# Fitting an antibody to a helical toxin surface

This site on a Robiginitomaculum sp. toxin mixes hydrophobic side chains with acids, bases and amides. A binder must cover the greasy parts without leaving buried polar groups unpaired. Here the binder is an antibody Fv. All structures and binding effects are computed rather than measured, so they may be mistaken.

Target sequence: MVLNLKISDYAKSQIKGIADYGRKHWGELQSDEYVNDLFGVLEMLQQYPNAGRLFEYDWAHFVNEKIYLFPNNSHQIFYLVSENAVEIIAIGGSWQLPENVLP

Starting design: VH: EVQLQQSGAELVKPGASVKLSCTASGFTITDYSMHWVKQRPEKGLEWIGRIILEFDVLKYDPKFQDKATITADTSSNTAYLQLSSLTSEDTAVYYCAGTTRTDSNYWGQGTTLTVSS VL: DIQMTQSPASLSASVGETVTITCRASGNINNWLAWYQQKQGKSPQLLVYNANNLADGVPSRFSGSGSGTQYSLKINSLQPEDFGSYYCQHYTYRGATFGGGTKLEIK

Co-folded model of the target and the binder:
């Protein structure tokens, strides 16, 4: 079963930032490979939505929501799971505290 | 209505480059992934690559990595395929297609490219 | 990379018959598979996505099935307008691969 993929506007801006940084510092080819691999991980979450671990703290913008966290290379992916979709709500550096990544 | 309109047929000499266009109407290409597909008569369909326009992210089939360049111009709602160092093996019909992460799938009418000495 | 082996390469059948076209992937593709129809002189059209979901406007005599590495397109009660070529495609964000195609000729 493959769930739909939704990406929040907040997470889209973070992905754009990752892509822009990579193009500037590593060139278009390496940036494209990194971002395509990132989308491959999102695709894996569509198939295996429980692959991440549960983020156990309540968060102001997601009251009564179960937030999942999946590490990916130097980034961490925060997402929600519903009956028909996986929603990416934030992506940030793996060294960052969640409160500095989440909206 | 939704349409992808491709540029007209091209007759070019070996060694040249060509830039094919694919203009969308009825939707905005930034909401789609834009794909290019090659078809030679006996060879079936071959996927060349695509651009995810929202993030400006490209992926090519390895066979086309050094042959094809995919670009887009969001102000004209047009995707482009540039083919370089043309040989007779590049003679084919080229299709553009727009797709979302859902079941929407729109195809252009195809552009015939003939590479002849 | 995933390779797609489509069979048969060509097939002749009569109106009213049921035909089945198969695609085998070199590895598990997790139902990330589409079927396309291409009538002569026309662009391809989507028939099936995600292995078994019929695209809008496609007649119910078409159906897709399979999982893992083995997938099939079935056409019940073949009609004259079904003449043409059929392609499977494995697709992901990391790329796409078409099968070799099946040319369906109606007797």
């Amino acid at each position: 079963m493959v769930l739909n993929l939704k990406i929040s506007d907040y997470a889209k801006s973070q992905i754009k930032g990752i892509a822009d940084y990579g193009r500037k510092h590593w060139g278009e080819l390496q940036s494209d490979e990194y971002v395509n691999d990132l989308f491959g991980v999102l695709e894996m979450l569509q198939q295996y939505p429980n692959a991440g671990r549960l983020f156990e703290y309540d968060w102001a913008h997601f009251v009564n929501e179960k937030i999942y966290l999946f590490p990916n290379n130097s980034h961490q992916i925060f997402y929600l799971v519903s009956e028909n979709a996986v929603e990416i709500i934030a992506i940030g550096g793996s060294w960052q505290l969640p409160e500095n990544v989440l909206p | 209505e939704v349409q992808l309109q491709q540029s007209g047929a091209e007759l070019v000499k070996p060694g040249a480059s060509v830039k094919l266009s694919c203009t969308a109407s009825g939707f905005t290409i930034t909401d789609y992934s834009m794909h290019w597909v090659k078809q030679r008569p006996e060879k079936g369909l071959e996927w060349i690559g695509r651009i995810i326009l929202e993030f400006d992210v490209l992926k090519y089939d390895p066979k086309f990595q050094d042959k094809a360049t995919i670009t887009a111009d969001t102000s004209s709602n047009t995707a482009y395929l540039q083919l370089s160092s043309l040989t007779s093996e590049d003679t084919a019909v080229y299709y553009c297609a727009g797709t979302t992460r859902t079941d929407s799938n729109y195809w252009g009418q195809g552009t015939t490219l003939t590479v002849s000495s | 990379d995933i390779q797609m082996t489509q069979s048969p390469a060509s097939l002749s059948a009569s109106v009213g018959e049921t035909v089945t076209i198969t695609c085998r992937a070199s590895g598990n593709i997790n139902n990330w598979l589409a079927w396309y129809q291409q009538k002569q002189g026309k662009s391809p059209q989507l028939l099936v996505y995600n292995a078994n979901n019929l695209a809008d406007g496609v007649p119910s005599r078409f159906s897709g099935s399979g999982s893992g590495t083995q997938y099939s397109l079935k056409i019940n009660s073949l009609q004259p307008e079904d003449f043409g070529s059929y392609y499977c495609q494995h697709y992901t964000y990391r790329g796409a691969t078409f099968g070799g195609g099946t040319k369906l000729e109606i007797k």

Numbering is sequential along each chain, with no antibody scheme applied. Initially, heavy-chain CDR-H2 lies against target residues including K12, R23, N36 and F39, while the light-chain loops surround target E43. Each candidate is made from and compared with the parent, the best design so far.

## The light-chain loops and neighbouring heavy-chain contacts

What does light-chain N30->H + W32->K + R94->L do?

Prediction: It ranks better and becomes the parent. Light-chain H30 keeps the contact with target Q47 and adds Y48. Light-chain K32 forms a salt bridge with target E43, where tryptophan only packs. Light-chain L94 gives up a salt bridge to target D37 and rests against N36. The new charge pair plausibly helps, but no substitution is tested alone.

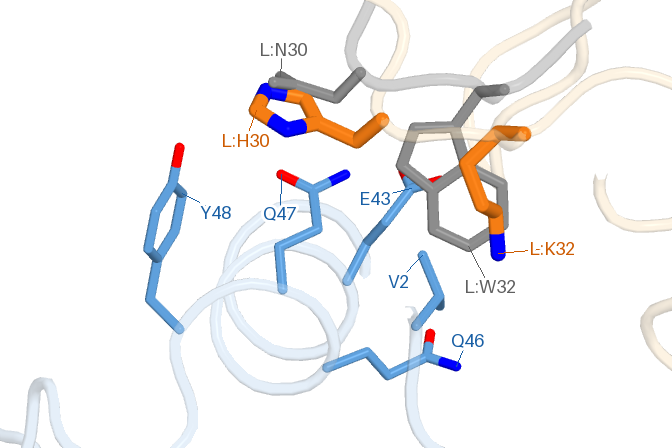
Light-chain W32->K + N30->H, with old side chains gray, new ones orange, and target V2, E43, Q46, Q47 and Y48 blue. Each close-up shows one of several predicted models, with close polar atoms joined by dashes; the text follows the consensus of the predictions, so the two can differ.

How does heavy-chain R50->K + D56->L fare?

Prediction: Predicted binding is greatly reduced. Lysine only grazes target N36, losing arginine's hydrogen bond, perhaps through shorter reach. Leucine keeps the backbone bond to target R23, though either substitution could be responsible.

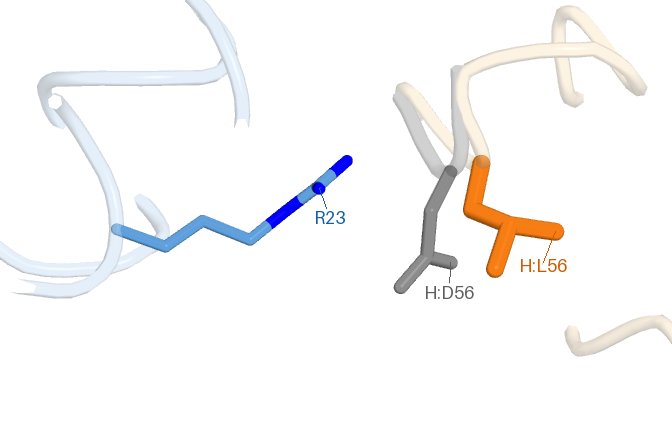
Heavy-chain D56->L beside target R23.

What follows from heavy-chain K59->V?

Prediction: The candidate ranks far worse. The parent's lysine lies against target N36, and a short, branched valine may be unable to replace it. No reliable bound arrangement emerges to confirm this.

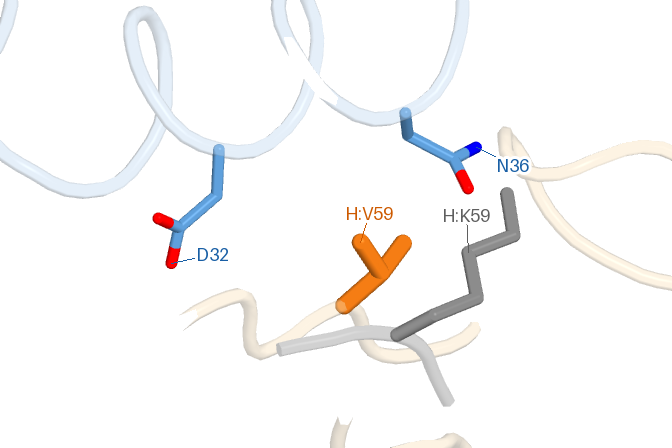
Heavy-chain K59->V with target D32 and N36.

What happens with light-chain Y93->F?

Prediction: Predicted affinity decreases sharply. Tyrosine touches target L5 and E43, with a backbone hydrogen bond to the latter. Only its hydroxyl is removed, which suggests that group matters, but the candidate's placement is too uncertain to show why.

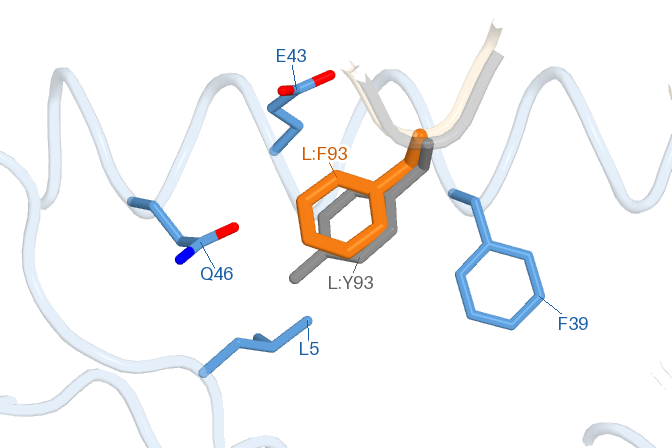
Light-chain Y93->F overlaid on the parent's pose, with target L5, F39, E43 and Q46.

And heavy-chain R101->P + light-chain Y93->D?

Prediction: This pair ranks worse. Aspartate keeps the backbone bond to target E43 but replaces ring packing with a negative charge that probably repels this acid. Proline loses arginine's marginal contact with target L5.

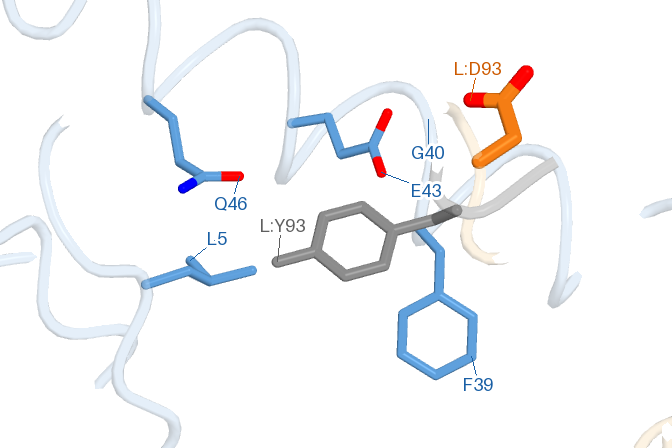
Light-chain Y93->D among target L5, F39, G40, E43 and Q46.

## CDR-H2 and the hydrophobic patch

What is the effect of heavy-chain I52->M + E54->Q + V57->A?

Prediction: It is predicted to destabilize the complex strongly. In the parent, isoleucine meets target F39, glutamate pairs with target K16, and valine covers target V35. Lost charge and altered packing could both contribute, but the candidate cannot be placed reliably.

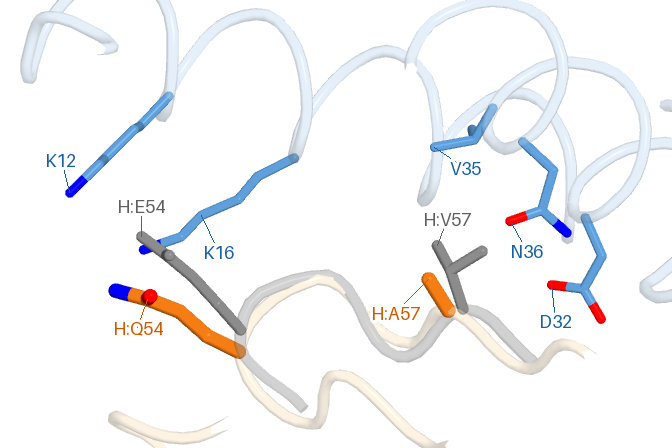
Heavy-chain E54->Q + V57->A overlaid on the parent's pose, with target K12, K16, D32, V35 and N36.

How does heavy-chain I52->V + F55->L + light-chain L94->Y compare?

Prediction: It ranks far worse. The parent's heavy-chain F55 nestles among target K12, I15, K16 and F39, with heavy-chain I52 also on that F39. Smaller residues may underfill this patch, while tyrosine adds bulk near target N36. The new contacts remain uncertain.

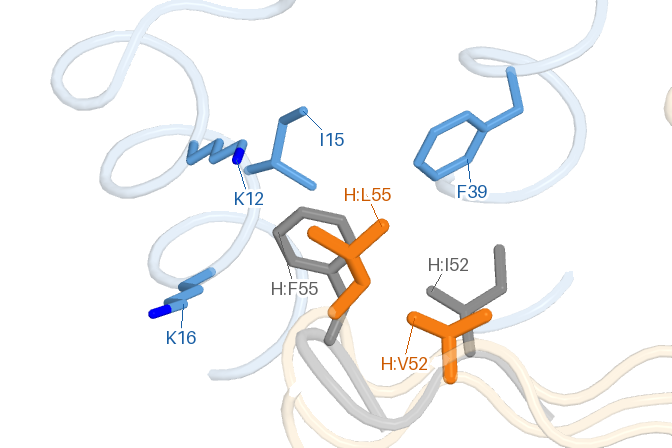
Heavy-chain F55->L + I52->V overlaid on the parent's pose, with target K12, I15, K16 and F39.

What about heavy-chain E54->P + L58->F + light-chain L94->H?

Prediction: Predicted binding is much reduced, with no dependable pose. Proline removes the acid that pairs with target K16 and may distort the loop. Both replaced leucines contact target N36 in the parent, so the cause is ambiguous.

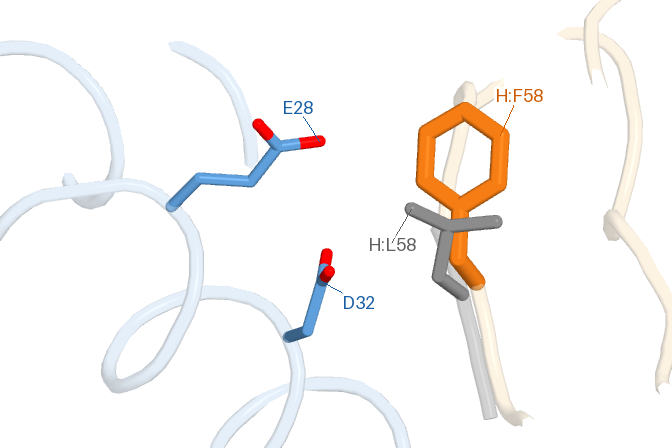
Heavy-chain L58->F near target E28 and D32.

## Around target E43 and along its helix

What comes of heavy-chain T102->G + light-chain H30->I?

Prediction: Predicted affinity increases, and both substitutions carry forward. Histidine touches target Q47 and Y48, whereas isoleucine fits against target V2, E43 and Q47, plausibly suiting their nonpolar portions. Elsewhere, heavy-chain D56 gains a salt bridge to target R23, and light-chain N28 a hydrogen bond to target Q47. Heavy-chain position 102 has no lasting target contact before or after, but glycine could act indirectly.

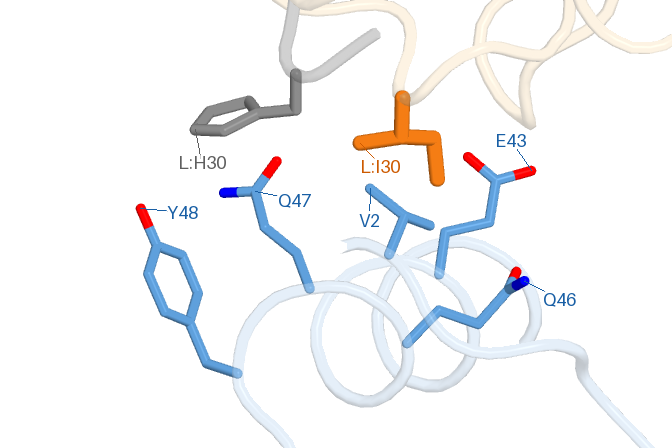
Light-chain H30->I with target V2, E43, Q46, Q47 and Y48.

Where does light-chain Y93->Q rank?

Prediction: It ranks worse. Glutamine retains tyrosine's packing against target F39, G40 and E43, along with the backbone bond, so the contacts do not explain the loss.

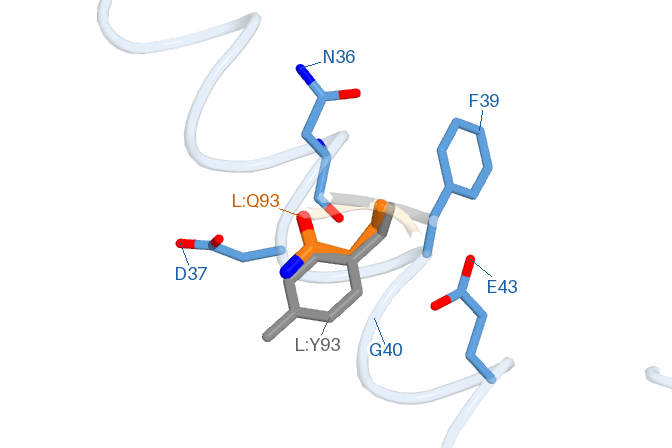
Light-chain Y93->Q with target N36, D37, F39, G40 and E43.

What does light-chain Y91->N + Y93->R do?

Prediction: Predicted binding is reduced. Arginine gains a salt bridge to target D37 but loses the contact with F39, and asparagine drops a faint contact with target E43. The added charge pair apparently fails to compensate.

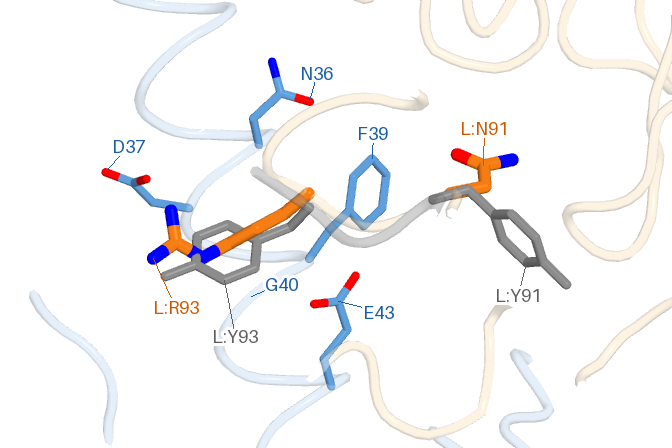
Light-chain Y91->N + Y93->R with target N36, D37, F39, G40 and E43.

How does the complex respond to heavy-chain D56->Q + V57->Y?

Prediction: Predicted binding is essentially unchanged, and the parent stays. Glutamine replaces the salt bridge to target R23 with a hydrogen bond. Tyrosine keeps valine's contacts and adds target N36 and F39. However, heavy-chain R50 and L58 lose their bonds to target N36, and heavy-chain I52 leaves target F39, so gains and losses seem to cancel.

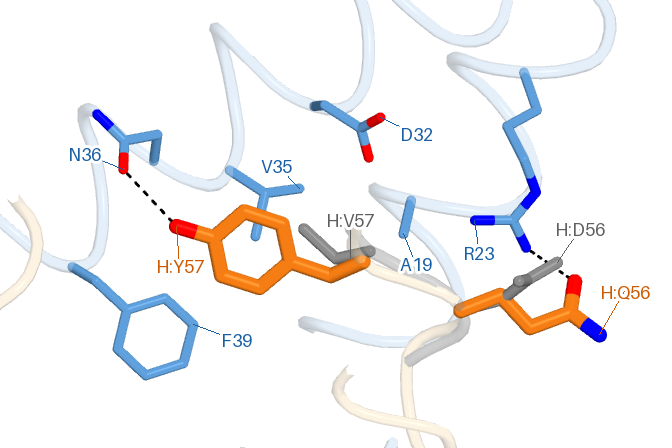
Heavy-chain D56->Q + V57->Y with target A19, R23, D32, V35, N36 and F39.

What about light-chain Y93->R alone?

Prediction: Predicted affinity decreases greatly. Arginine again pairs with target D37, but tyrosine's contacts with target F39 and E43 disappear, including the backbone bond. That bond survives when light-chain Y91->N is also present, which may explain the milder loss there.

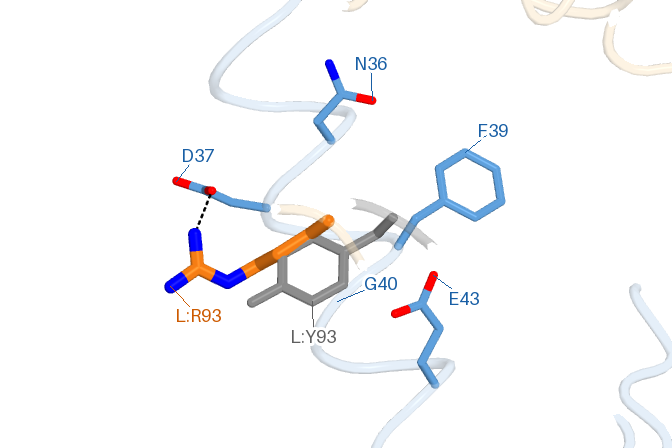
Light-chain Y93->R with target N36, D37, F39, G40 and E43.

What happens when light-chain I30->N restores the starting residue?

Prediction: The candidate ranks worse. Asparagine hydrogen-bonds to target Q47 but gives up packing against V2 and E43, and light-chain N28 loses its own bond to target Q47. This single substitution suggests that nonpolar coverage is worth more here than asparagine's hydrogen bond.

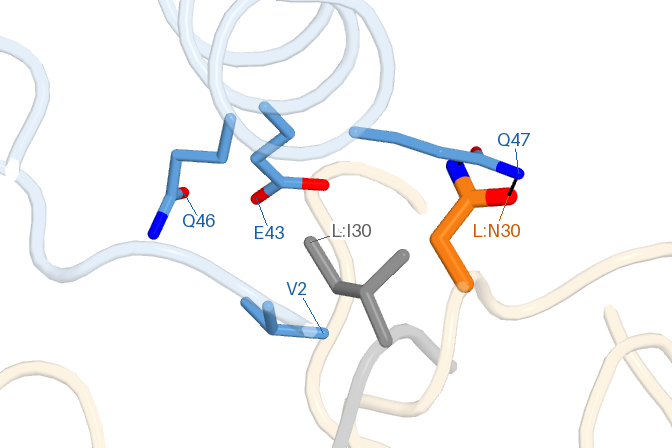
Light-chain I30->N beside target V2, E43, Q46 and Q47.

How does heavy-chain I52->Y + light-chain Y91->N + Y93->W fare?

Prediction: Predicted binding is severely reduced. Tryptophan adds a hydrogen bond to target E43 but leaves G40. Heavy-chain Y52 loses isoleucine's contact with target F39, and light-chain N91 has no stable partner on the target. The larger rings may fit poorly, though their effects cannot be separated.

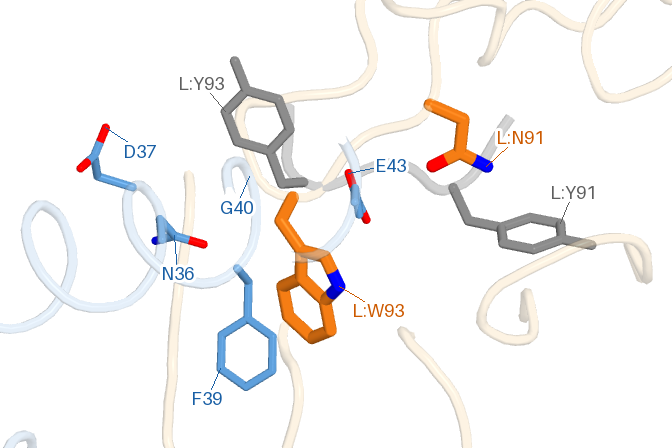
Light-chain Y91->N + Y93->W with target N36, D37, F39, G40 and E43.

What results from light-chain I30->L + Y91->H?

Prediction: The pair is predicted to destabilize the complex markedly. Leucine gains a backbone bond to target Q47 but misses V2 and E43, and histidine loses tyrosine's glancing contact with target E43. Side-chain shape may matter at light-chain position 30, though leucine is not tested alone.

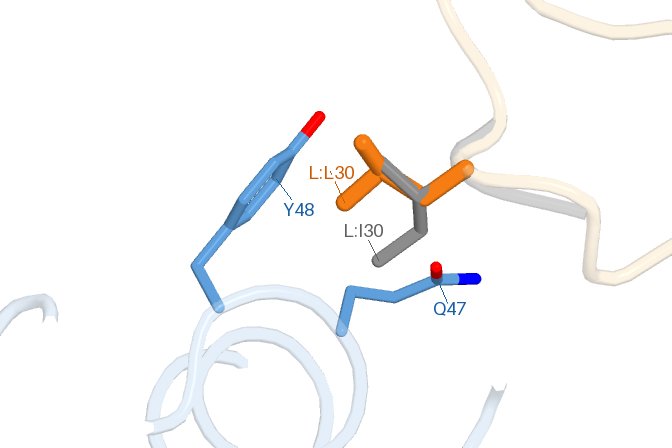
Light-chain I30->L, with the parent overlaid on the candidate's pose, near target Q47 and Y48.

And light-chain I30->N + L94->Q?

Prediction: It ranks far worse. Asparagine again contacts only target Q47. The drop exceeds that of asparagine alone, implicating glutamine, yet neither residue at light-chain position 94 consistently touches the target. The extra cost is unexplained.

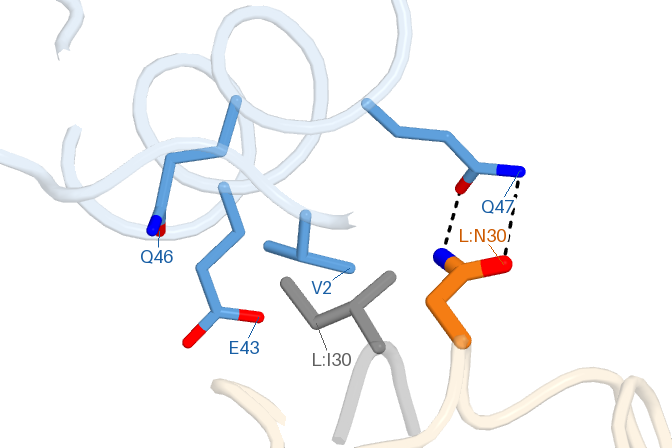
Light-chain I30->N with target V2, E43, Q46 and Q47.

## CDR-H2 beside target D32

What does heavy-chain L58->R do?

Prediction: It is predicted to stabilize the complex and is kept. Leucine contributes only backbone hydrogen bonds, to target D32 and N36. Arginine preserves these and adds packing and salt bridges with target E28 and D32. Pairing with two acids apparently outweighs repulsion from nearby target R23.

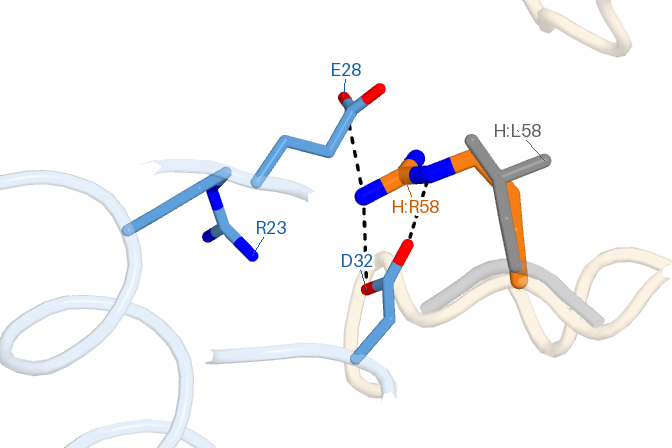
Heavy-chain L58->R with target R23, E28 and D32.

## What this surface asks of a binder

The best design carries heavy-chain L58->R + T102->G and light-chain N30->I + W32->K + R94->L. It ranks far better than the start, with a confidently modelled interface.

Final design: VH: EVQLQQSGAELVKPGASVKLSCTASGFTITDYSMHWVKQRPEKGLEWIGRIILEFDVRKYDPKFQDKATITADTSSNTAYLQLSSLTSEDTAVYYCAGTTRGDSNYWGQGTTLTVSS VL: DIQMTQSPASLSASVGETVTITCRASGNIINKLAWYQQKQGKSPQLLVYNANNLADGVPSRFSGSGSGTQYSLKINSLQPEDFGSYYCQHYTYLGATFGGGTKLEIK

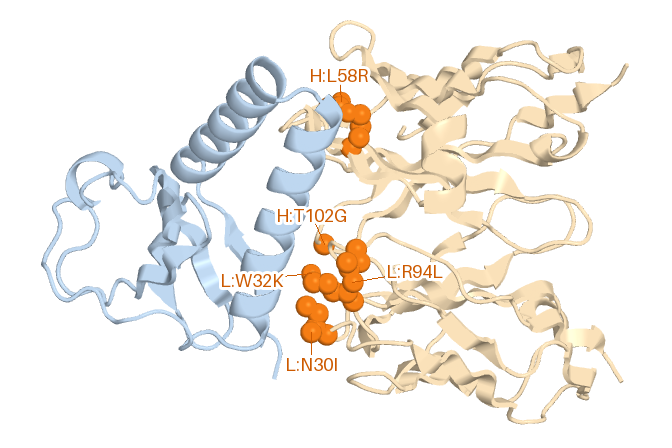
The whole final complex, with the target pale blue, the binder pale orange and side chains that differ from the start as orange spheres.

On the heavy chain, the predictions favor arginine at position 58, facing target E28 and D32. They support keeping hydrophobic heavy-chain I52, F55 and V57 around target F39, although these are only varied in combinations. Long, basic heavy-chain R50 and K59 meet target N36, and heavy-chain D56 pairs with target R23.

On the light chain, they favor isoleucine at position 30, against target V2, E43 and Q47, and tyrosine at 93, across target F39, G40 and E43. Light-chain K32, beside target E43 and Q46, belongs to a favored combination.

The predictions argue against shortening heavy-chain K59 to valine, returning light-chain position 30 to asparagine, or replacing light-chain Y93, even with phenylalanine. They favor a new salt bridge that preserves existing contacts, as at heavy-chain position 58, over one that sacrifices aromatic packing at light-chain position 93.